# An antibody against a HigA antidote protein

A tryptophan sits on one of the target's helices, its broad ring in the company of a methionine, a proline and an isoleucine. The target is a HigA-family addiction module antidote protein from Ferrovibrio, and the binder is an antibody Fv. Structures and binding changes alike come from computation, not measurement.

Target sequence: MLPIHPGILLERAIFARGSDPEHFIREAHIPRKLLRQVLAGERPISSGLAMRLGRILGTSPWVWIAFQERFDKAF

Starting design: VH: EVKLQESGGGLVQPGGSLKLSCATSGFSSYGYIDYWVRQTPEKRLEWVAYIDPDEGDTYYPDTVKGRFTISRDNAKNTLYLQMSRLKSEDTAMYYCARFNFLSGSSYWGQGTTVTVSS VL: DIVLTQSPSSLSASLGDTITITCHASQNIIDTLSWYQQKPGNIPKLLIYKASSLQTGVPSRFSGSGSGTGFTLTISSLQPEDIATYYCQQIDADSITFGGGTKLEIK

The predicted pose of the binder on its target:
Amino acid sequence: MLPIHPGILLERAIFARGSDPEHFIREAHIPRKLLRQVLAGERPISSGLAMRLGRILGTSPWVWIAFQERFDKAF
Amino acid sequence: EVKLQESGGGLVQPGGSLKLSCATSGFSSYGYIDYWVRQTPEKRLEWVAYIDPDEGDTYYPDTVKGRFTISRDNAKNTLYLQMSRLKSEDTAMYYCARFNFLSGSSYWGQGTTVTVSS
Amino acid sequence: DIVLTQSPSSLSASLGDTITITCHASQNIIDTLSWYQQKPGNIPKLLIYKASSLQTGVPSRFSGSGSGTGFTLTISSLQPEDIATYYCQQIDADSITFGGGTKLEIK
């Protein structure tokens, strides 16, 4: 099974919290263009971004790093 | 195995400058960070610079912000710490360090001593 | 910046004892807490990462627990080679901070 792009997994996590991507982008202390690129599957999740996402979403940042590595290895 | 080796330490007068180098085994891994940390004579550990390996953004604590600059040269596999306007409280053993989030591996060099004294 | 408050600052214990060291984060850091051991004359050595994951080669008498803001390092069955200073460390997207250290002596 091919791994899912981390941006799709991020979108799912945003919806699971009862939010939506545009609201999340406005509320995060992260450059908006960067987040849009990640959500669109056009940009990888860096180690720094993974740590910020983990804190904002209340999940271990290691999850995002692992998702990105699994995706990168498949392609 | 990651190997880190610092160089460039020494005795410097207050207000002086010094550039530390850290030879690394490369900058190719995703999921890690590189940073500089110092250990004071009182044995306190304090980070002094961090560089995001993916985006190249740099971060500093307020105690050194504007005085210290971290950089890297990917072609030479070397991490740098440029220190300026040095103060006596900058006296410490300086280490370069790497943490890999995927493996949980932590690597520290052997350190290089910086002494700021008249 | 995230402040890590480590306690106690020093500790004296007997061989075979079980001891605990605590680290409190000023903000929720979820699980990005590591524990380091520094023996005299050596560089710091990673013991525990991700709050509770034991680094390869570290004896199982070392364990870590906690999440959010409160974290604990436990050392059971103290051995002579455990004489060291112990530090907690957190890594955030834009800062890396350390606790003040706990010096362990064995009487």

H: and L: mark the antibody's heavy and light chains, each numbered sequentially; unprefixed residues belong to the target. Each mutant is built on, and compared with, the best design so far, called the reference.

## Around Trp62 and Met51

Q: Does L:T32F, in CDR-L1, weaken or strengthen predicted binding?

A: It weakens it greatly. L:Thr32 rests against Pro61, and the mutant has no reliable pose. A phenyl ring may be too bulky here.

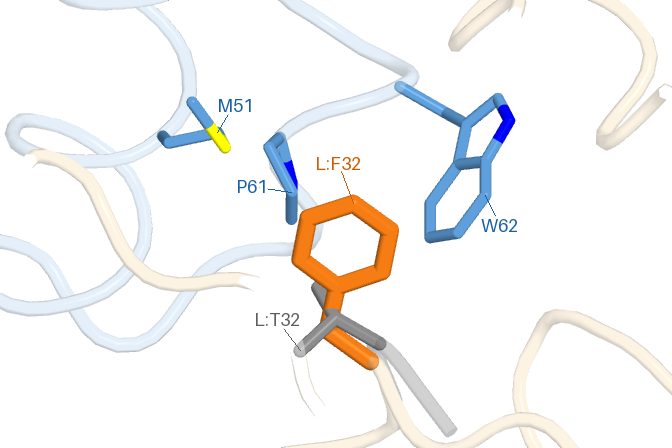
L:T32F near Met51, Pro61 and Trp62, with the old side chain gray, the new one orange and target residues blue. Throughout, dashed lines are the polar contacts of just the one model drawn; a bond that most other predictions lack is treated as absent in the text.

Q: Is the mutant with H:F101L and L:A93G expected to bind worse than the reference?

A: Yes, far worse. H:Phe101 in CDR-H3 spans Ser47, Met51, Trp62 and Ile65, while L:Ala93 in CDR-L3 meets Met51 and Arg52. Both substitutions remove nonpolar surface, but without a dependable pose we cannot divide the blame.

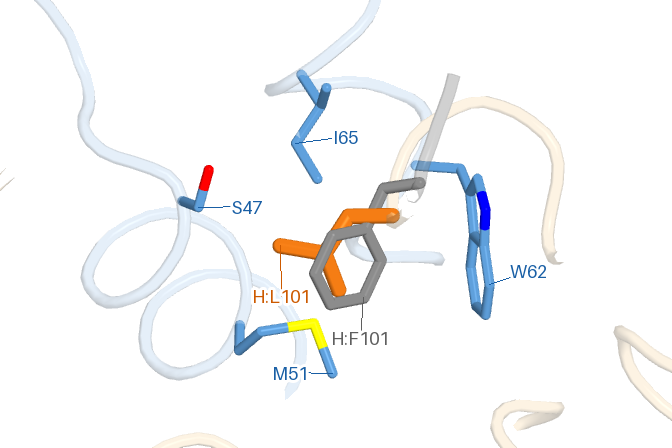
H:F101L among Ser47, Met51, Trp62 and Ile65.

Q: Does L:N28E compromise modelled recognition?

A: No, recognition is essentially unaffected. L:Asn28 only grazes Arg55, and the glutamate finds no stable partner. L:Asp94 gains a salt bridge to Arg55 and L:Ile30 leaves Gly54, but we keep the reference.

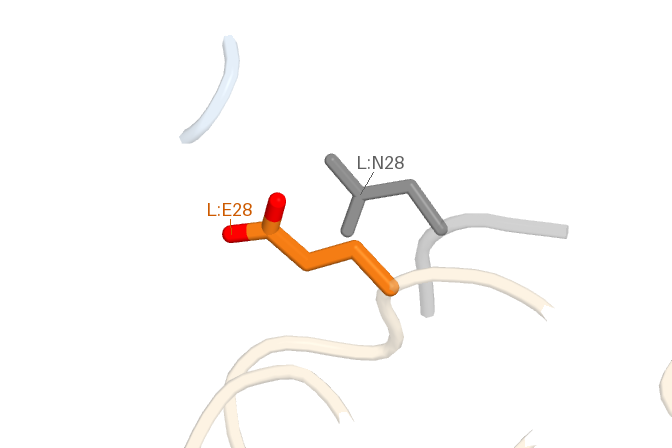
L:N28E, with no target residue close enough to draw.

Q: Gain, loss or no change in predicted binding from H:Y50L?

A: Loss. H:Tyr50 in CDR-H2 merely brushes Gly48 and Met51, yet the mutant cannot be placed with confidence. Such light contact hardly explains this; perhaps the ring supports neighboring loops.

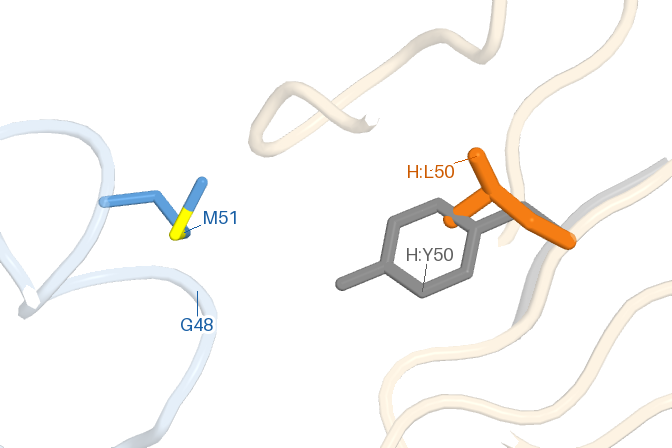
H:Y50L near Gly48 and Met51.

Q: What do H:G31S and L:Y49W do to computed binding?

A: Nothing notable, so neither is kept. H:Ser31 skims Ser47 as the glycine does, and framework residue L:Trp49 lies against Trp62 as the tyrosine does. H:Tyr30 gains hydrogen bonds to Ser47, while L:Ile30 loses Gly54.

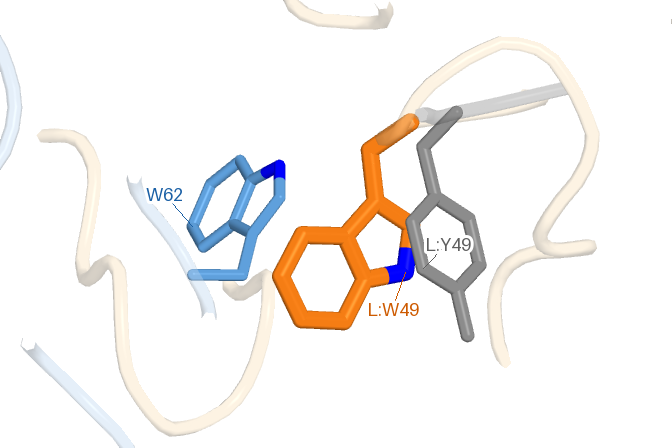
L:Y49W beside Trp62.

## The Ser47 and Arg55 flanks

Q: Would H:Y32D with L:I91M be a step backward in the model?

A: No, a step forward, and both enter the reference. H:Tyr32 scarcely reaches Ser47, whereas H:Asp32 makes a backbone hydrogen bond to it. L:Met91 touches Met51 less than the isoleucine does, but H:Ile33 now settles onto Ser47 and Met51. CDR-H1 may be better seated, though neither substitution is tested alone.

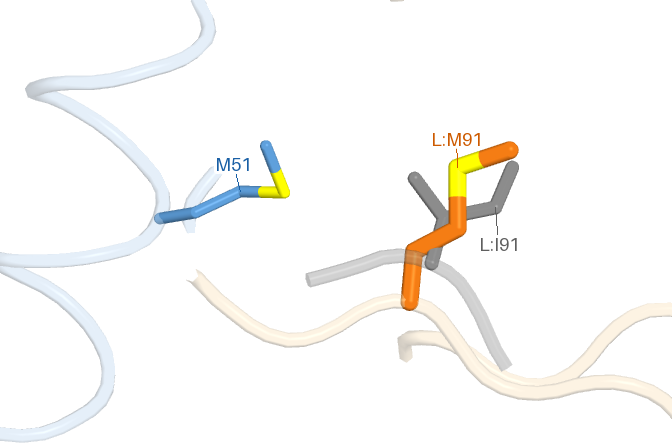
L:I91M beside Met51.

Q: Do H:Y30W and L:D92I weaken or strengthen predicted binding?

A: They strengthen it, and both are carried forward. H:Tyr30 contacts Ile45, Ile65 and Gln68. The larger H:Trp30 covers Ile65, Gln68 and Glu69 and hydrogen-bonds to Asp72, while its backbone bonds to Ser47. L:Ile92 trades the aspartate's salt bridge with Arg55 for packing against Gly54 and Arg55. Remember that arginine offers a hydrocarbon stem as well as a charge.

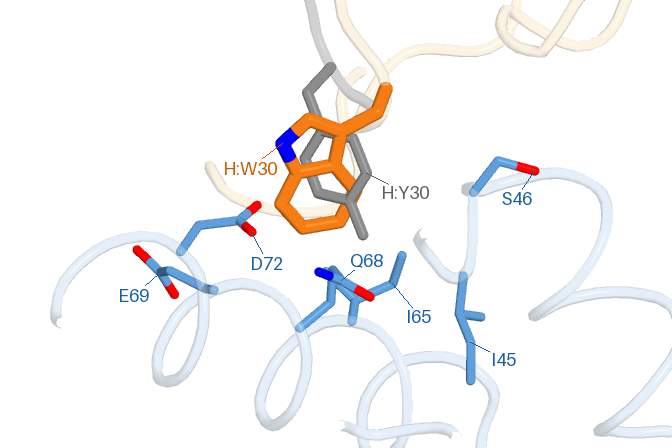
H:Y30W near Ile45, Ile65, Gln68, Glu69 and Asp72.

Q: Is the reversion H:W30Y expected to bind worse than the reference?

A: No, they are comparable, and the tryptophan stays. The tyrosine lies on Pro44 and Ser46 instead of the Ile65 helix, but keeps the backbone bonds to Ser47. Either ring serves, which suggests that L:D92I supplies much of the preceding gain.

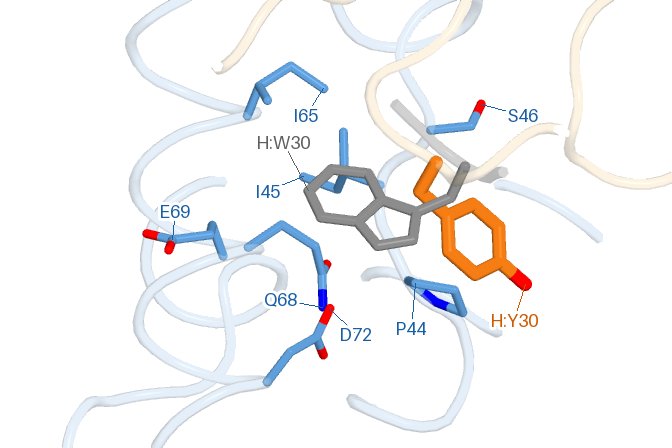
H:W30Y near Pro44, Ser46, Ile65 and Gln68.

Q: Do L:M91L and L:I92Y compromise modelled recognition?

A: Yes, recognition suffers. L:Leu91 remains marginal, while L:Tyr92 keeps the packing on Gly54 and Arg55 and adds hydrogen bonds to their backbone. However, H:Trp30 loses its bonds to Ser47 and L:Ile30 leaves Gly54. A local gain may be paid for elsewhere.

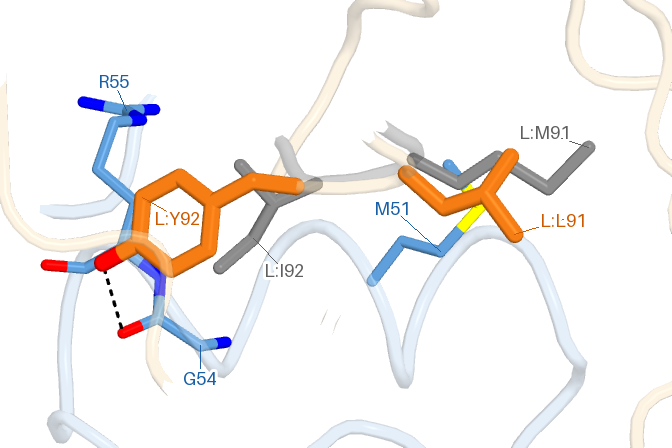
L:I92Y and L:M91L near Met51, Gly54 and Arg55.

## The Ser60 loop and the central patch

Q: Gain, loss or no change in predicted binding from H:Y50G with L:D31E?

A: Loss. Glycine gives up the packing that H:Tyr50 now makes on Met51. L:Glu31 preserves the aspartate's hydrogen bond to Ser60 but not its contact with Trp62. CDR-H1 also loses contacts with Ser47. Either substitution could be responsible.

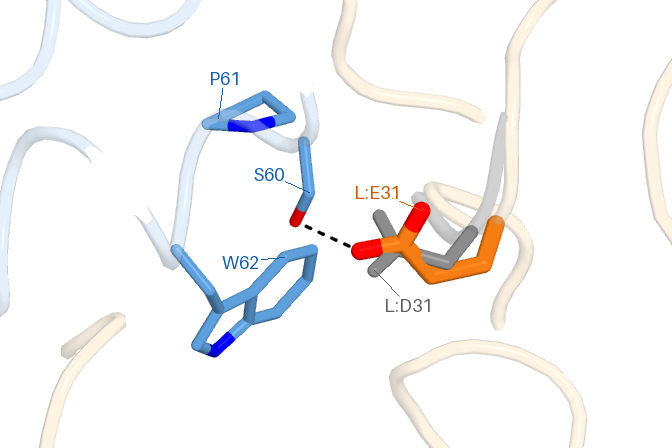
L:D31E near Ser60, Pro61 and Trp62.

Q: What do H:L102I and L:D31S do to computed binding?

A: They weaken it sharply. H:Ile102 meets Ile65 and Glu69 just as the leucine does, whereas the short L:Ser31 loses Ser60 and hardly reaches Trp62. That casts suspicion on the serine without clearing the isoleucine.

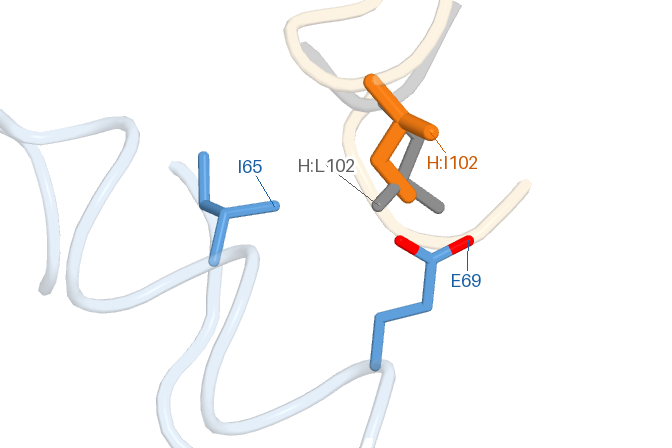
H:L102I against Ile65 and Glu69.

Q: Would H:F101Y with L:I96P be a step backward in the model?

A: Yes, a large one. H:Tyr101 retains the phenylalanine's packing and adds Pro61, but loses a backbone hydrogen bond to Trp62. L:Pro96 gives up a faint contact with Met51, and heavy-chain contacts with Ser47, Gly48 and Met51 disappear elsewhere. The hydroxyl may suit this greasy patch poorly, or proline may distort CDR-L3.

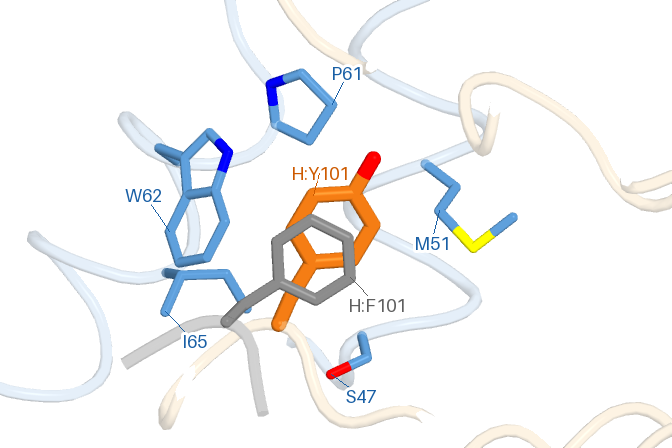
H:F101Y among Ser47, Met51, Pro61, Trp62 and Ile65.

Q: Do H:I33Y and L:D31N weaken or strengthen predicted binding?

A: They weaken it severely, leaving no trustworthy pose. Tyrosine may crowd the place where H:Ile33 fits against Ser47 and Met51, and asparagine removes the charge from L:Asp31, the partner of Ser60. We cannot separate the effects.

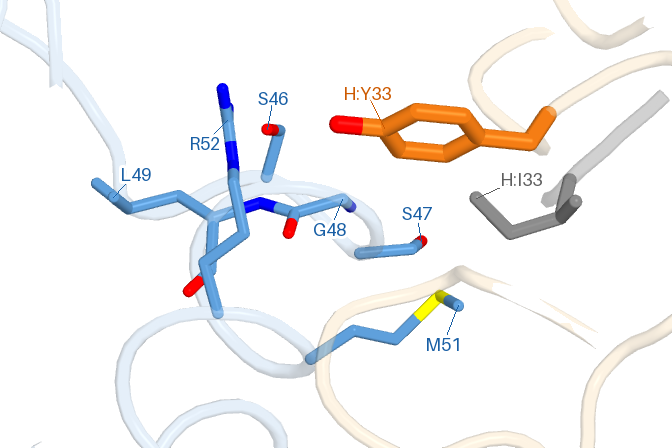
H:I33Y, laid onto the reference's pose, near Ser47, Gly48 and Met51.

## Along the helix from Ile65 to Asp72

Q: Is the mutant with H:W30E and L:T32L expected to bind worse than the reference?

A: Yes, much worse, and its pose is uncertain. Glutamate replaces a ring with negative charge near Glu69 and Asp72, which could repel it. Leucine, like phenylalanine earlier, may overfill the space L:Thr32 occupies against Pro61 and Trp62.

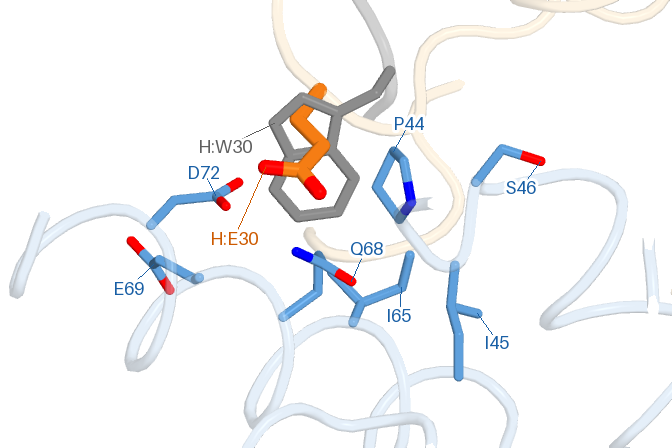
H:W30E, laid onto the reference's pose, near Ile65, Glu69 and Asp72.

Q: Do H:W30R and L:I92N compromise modelled recognition?

A: Yes, badly. H:Arg30 forms a salt bridge with Asp72 and stays on Gln68 and Glu69, but loses Ile65 and the bonds to Ser47. Polar L:Asn92 only glances off Met51 and Arg55, where the isoleucine packs on Gly54 and Arg55. The new charge pair apparently cannot repay these losses.

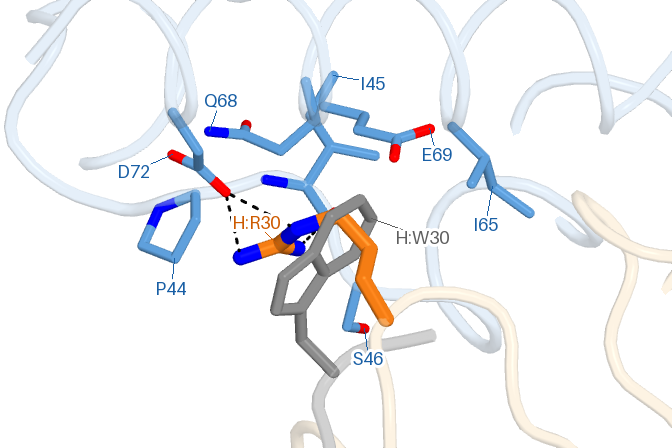
H:W30R near Ile65, Gln68, Glu69 and Asp72.

Q: Gain, loss or no change in predicted binding from H:L102W with L:I92V?

A: A heavy loss, with no convincing pose. Tryptophan may be too large for the place H:Leu102 holds against Ile65 and Glu69, and valine shortens the side chain on Gly54 and Arg55. Their shares are unknown.

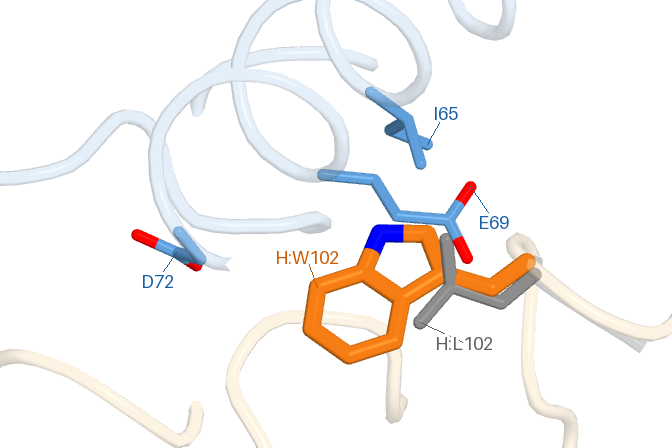
H:L102W near Ile65, Glu69 and Asp72.

Q: What does H:G31F do to computed binding?

A: It strengthens it, and the substitution is kept. H:Gly31 barely reaches Ser47, whereas phenylalanine lies across Ile65, Gln68 and Glu69. H:Trp30 now sits on Pro44 and Ser46, hydrogen-bonding to the backbone of Ile45 and Ser47. Two rings can apparently cover both loop and helix; the small serine tried earlier reaches no farther than glycine.

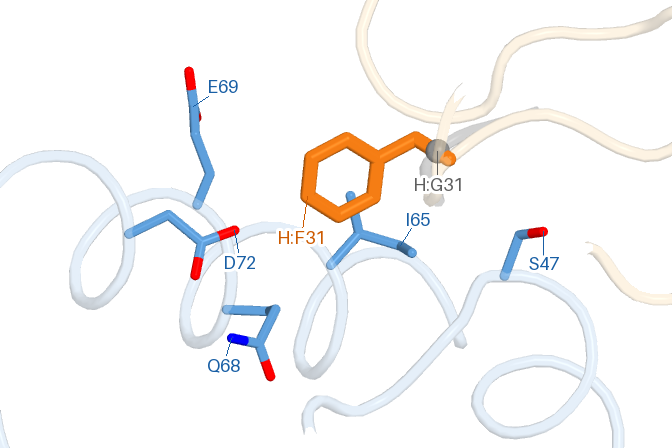
H:G31F near Ser47, Ile65, Gln68 and Glu69.

## The whole interface

This last mutant is the best overall, carrying H:Y30W, H:G31F, H:Y32D, L:I91M and L:D92I. It is predicted to bind far better than the starting design, with moderate confidence in the modelled interface.

Final design: VH: EVKLQESGGGLVQPGGSLKLSCATSGFSSWFDIDYWVRQTPEKRLEWVAYIDPDEGDTYYPDTVKGRFTISRDNAKNTLYLQMSRLKSEDTAMYYCARFNFLSGSSYWGQGTTVTVSS VL: DIVLTQSPSSLSASLGDTITITCHASQNIIDTLSWYQQKPGNIPKLLIYKASSLQTGVPSRFSGSGSGTGFTLTISSLQPEDIATYYCQQMIADSITFGGGTKLEIK

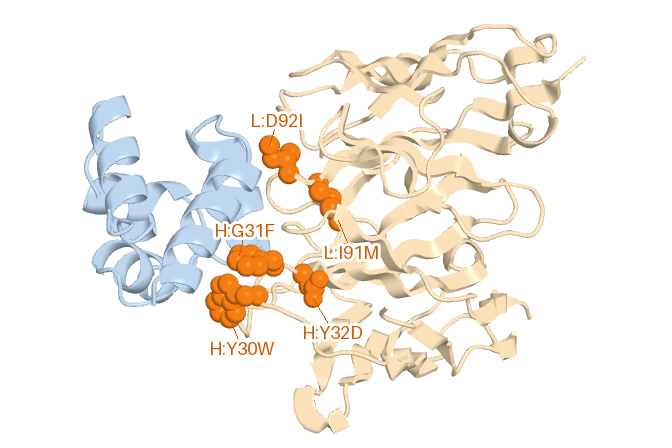
The final complex, with the target pale blue, the binder pale orange and side chains that differ from the start as orange spheres.

Q: What does this target want from a binder?

A: The predictions favor a nonpolar center over Met51, Trp62 and Ile65, supplied by H:Phe99, H:Phe101, H:Leu102, H:Ile33 and H:Tyr50. Beside it they favor rings at H:30 and H:31, covering the Pro44 loop and Ile65 helix, with CDR-H1 backbone bonds to Ser47. On the light chain they favor isoleucine at L:92 against Gly54 and Arg55, aspartate at L:31 for Ser60, and a compact threonine at L:32.

They argue against extra bulk at L:32, H:33 or H:102, charge at H:30, and replacing H:Tyr50, H:Phe101 or L:Asp31, although most of these warnings come from paired substitutions. Avoid, too, buying a new salt bridge or hydrogen bond at the cost of packing or the hold on Ser47.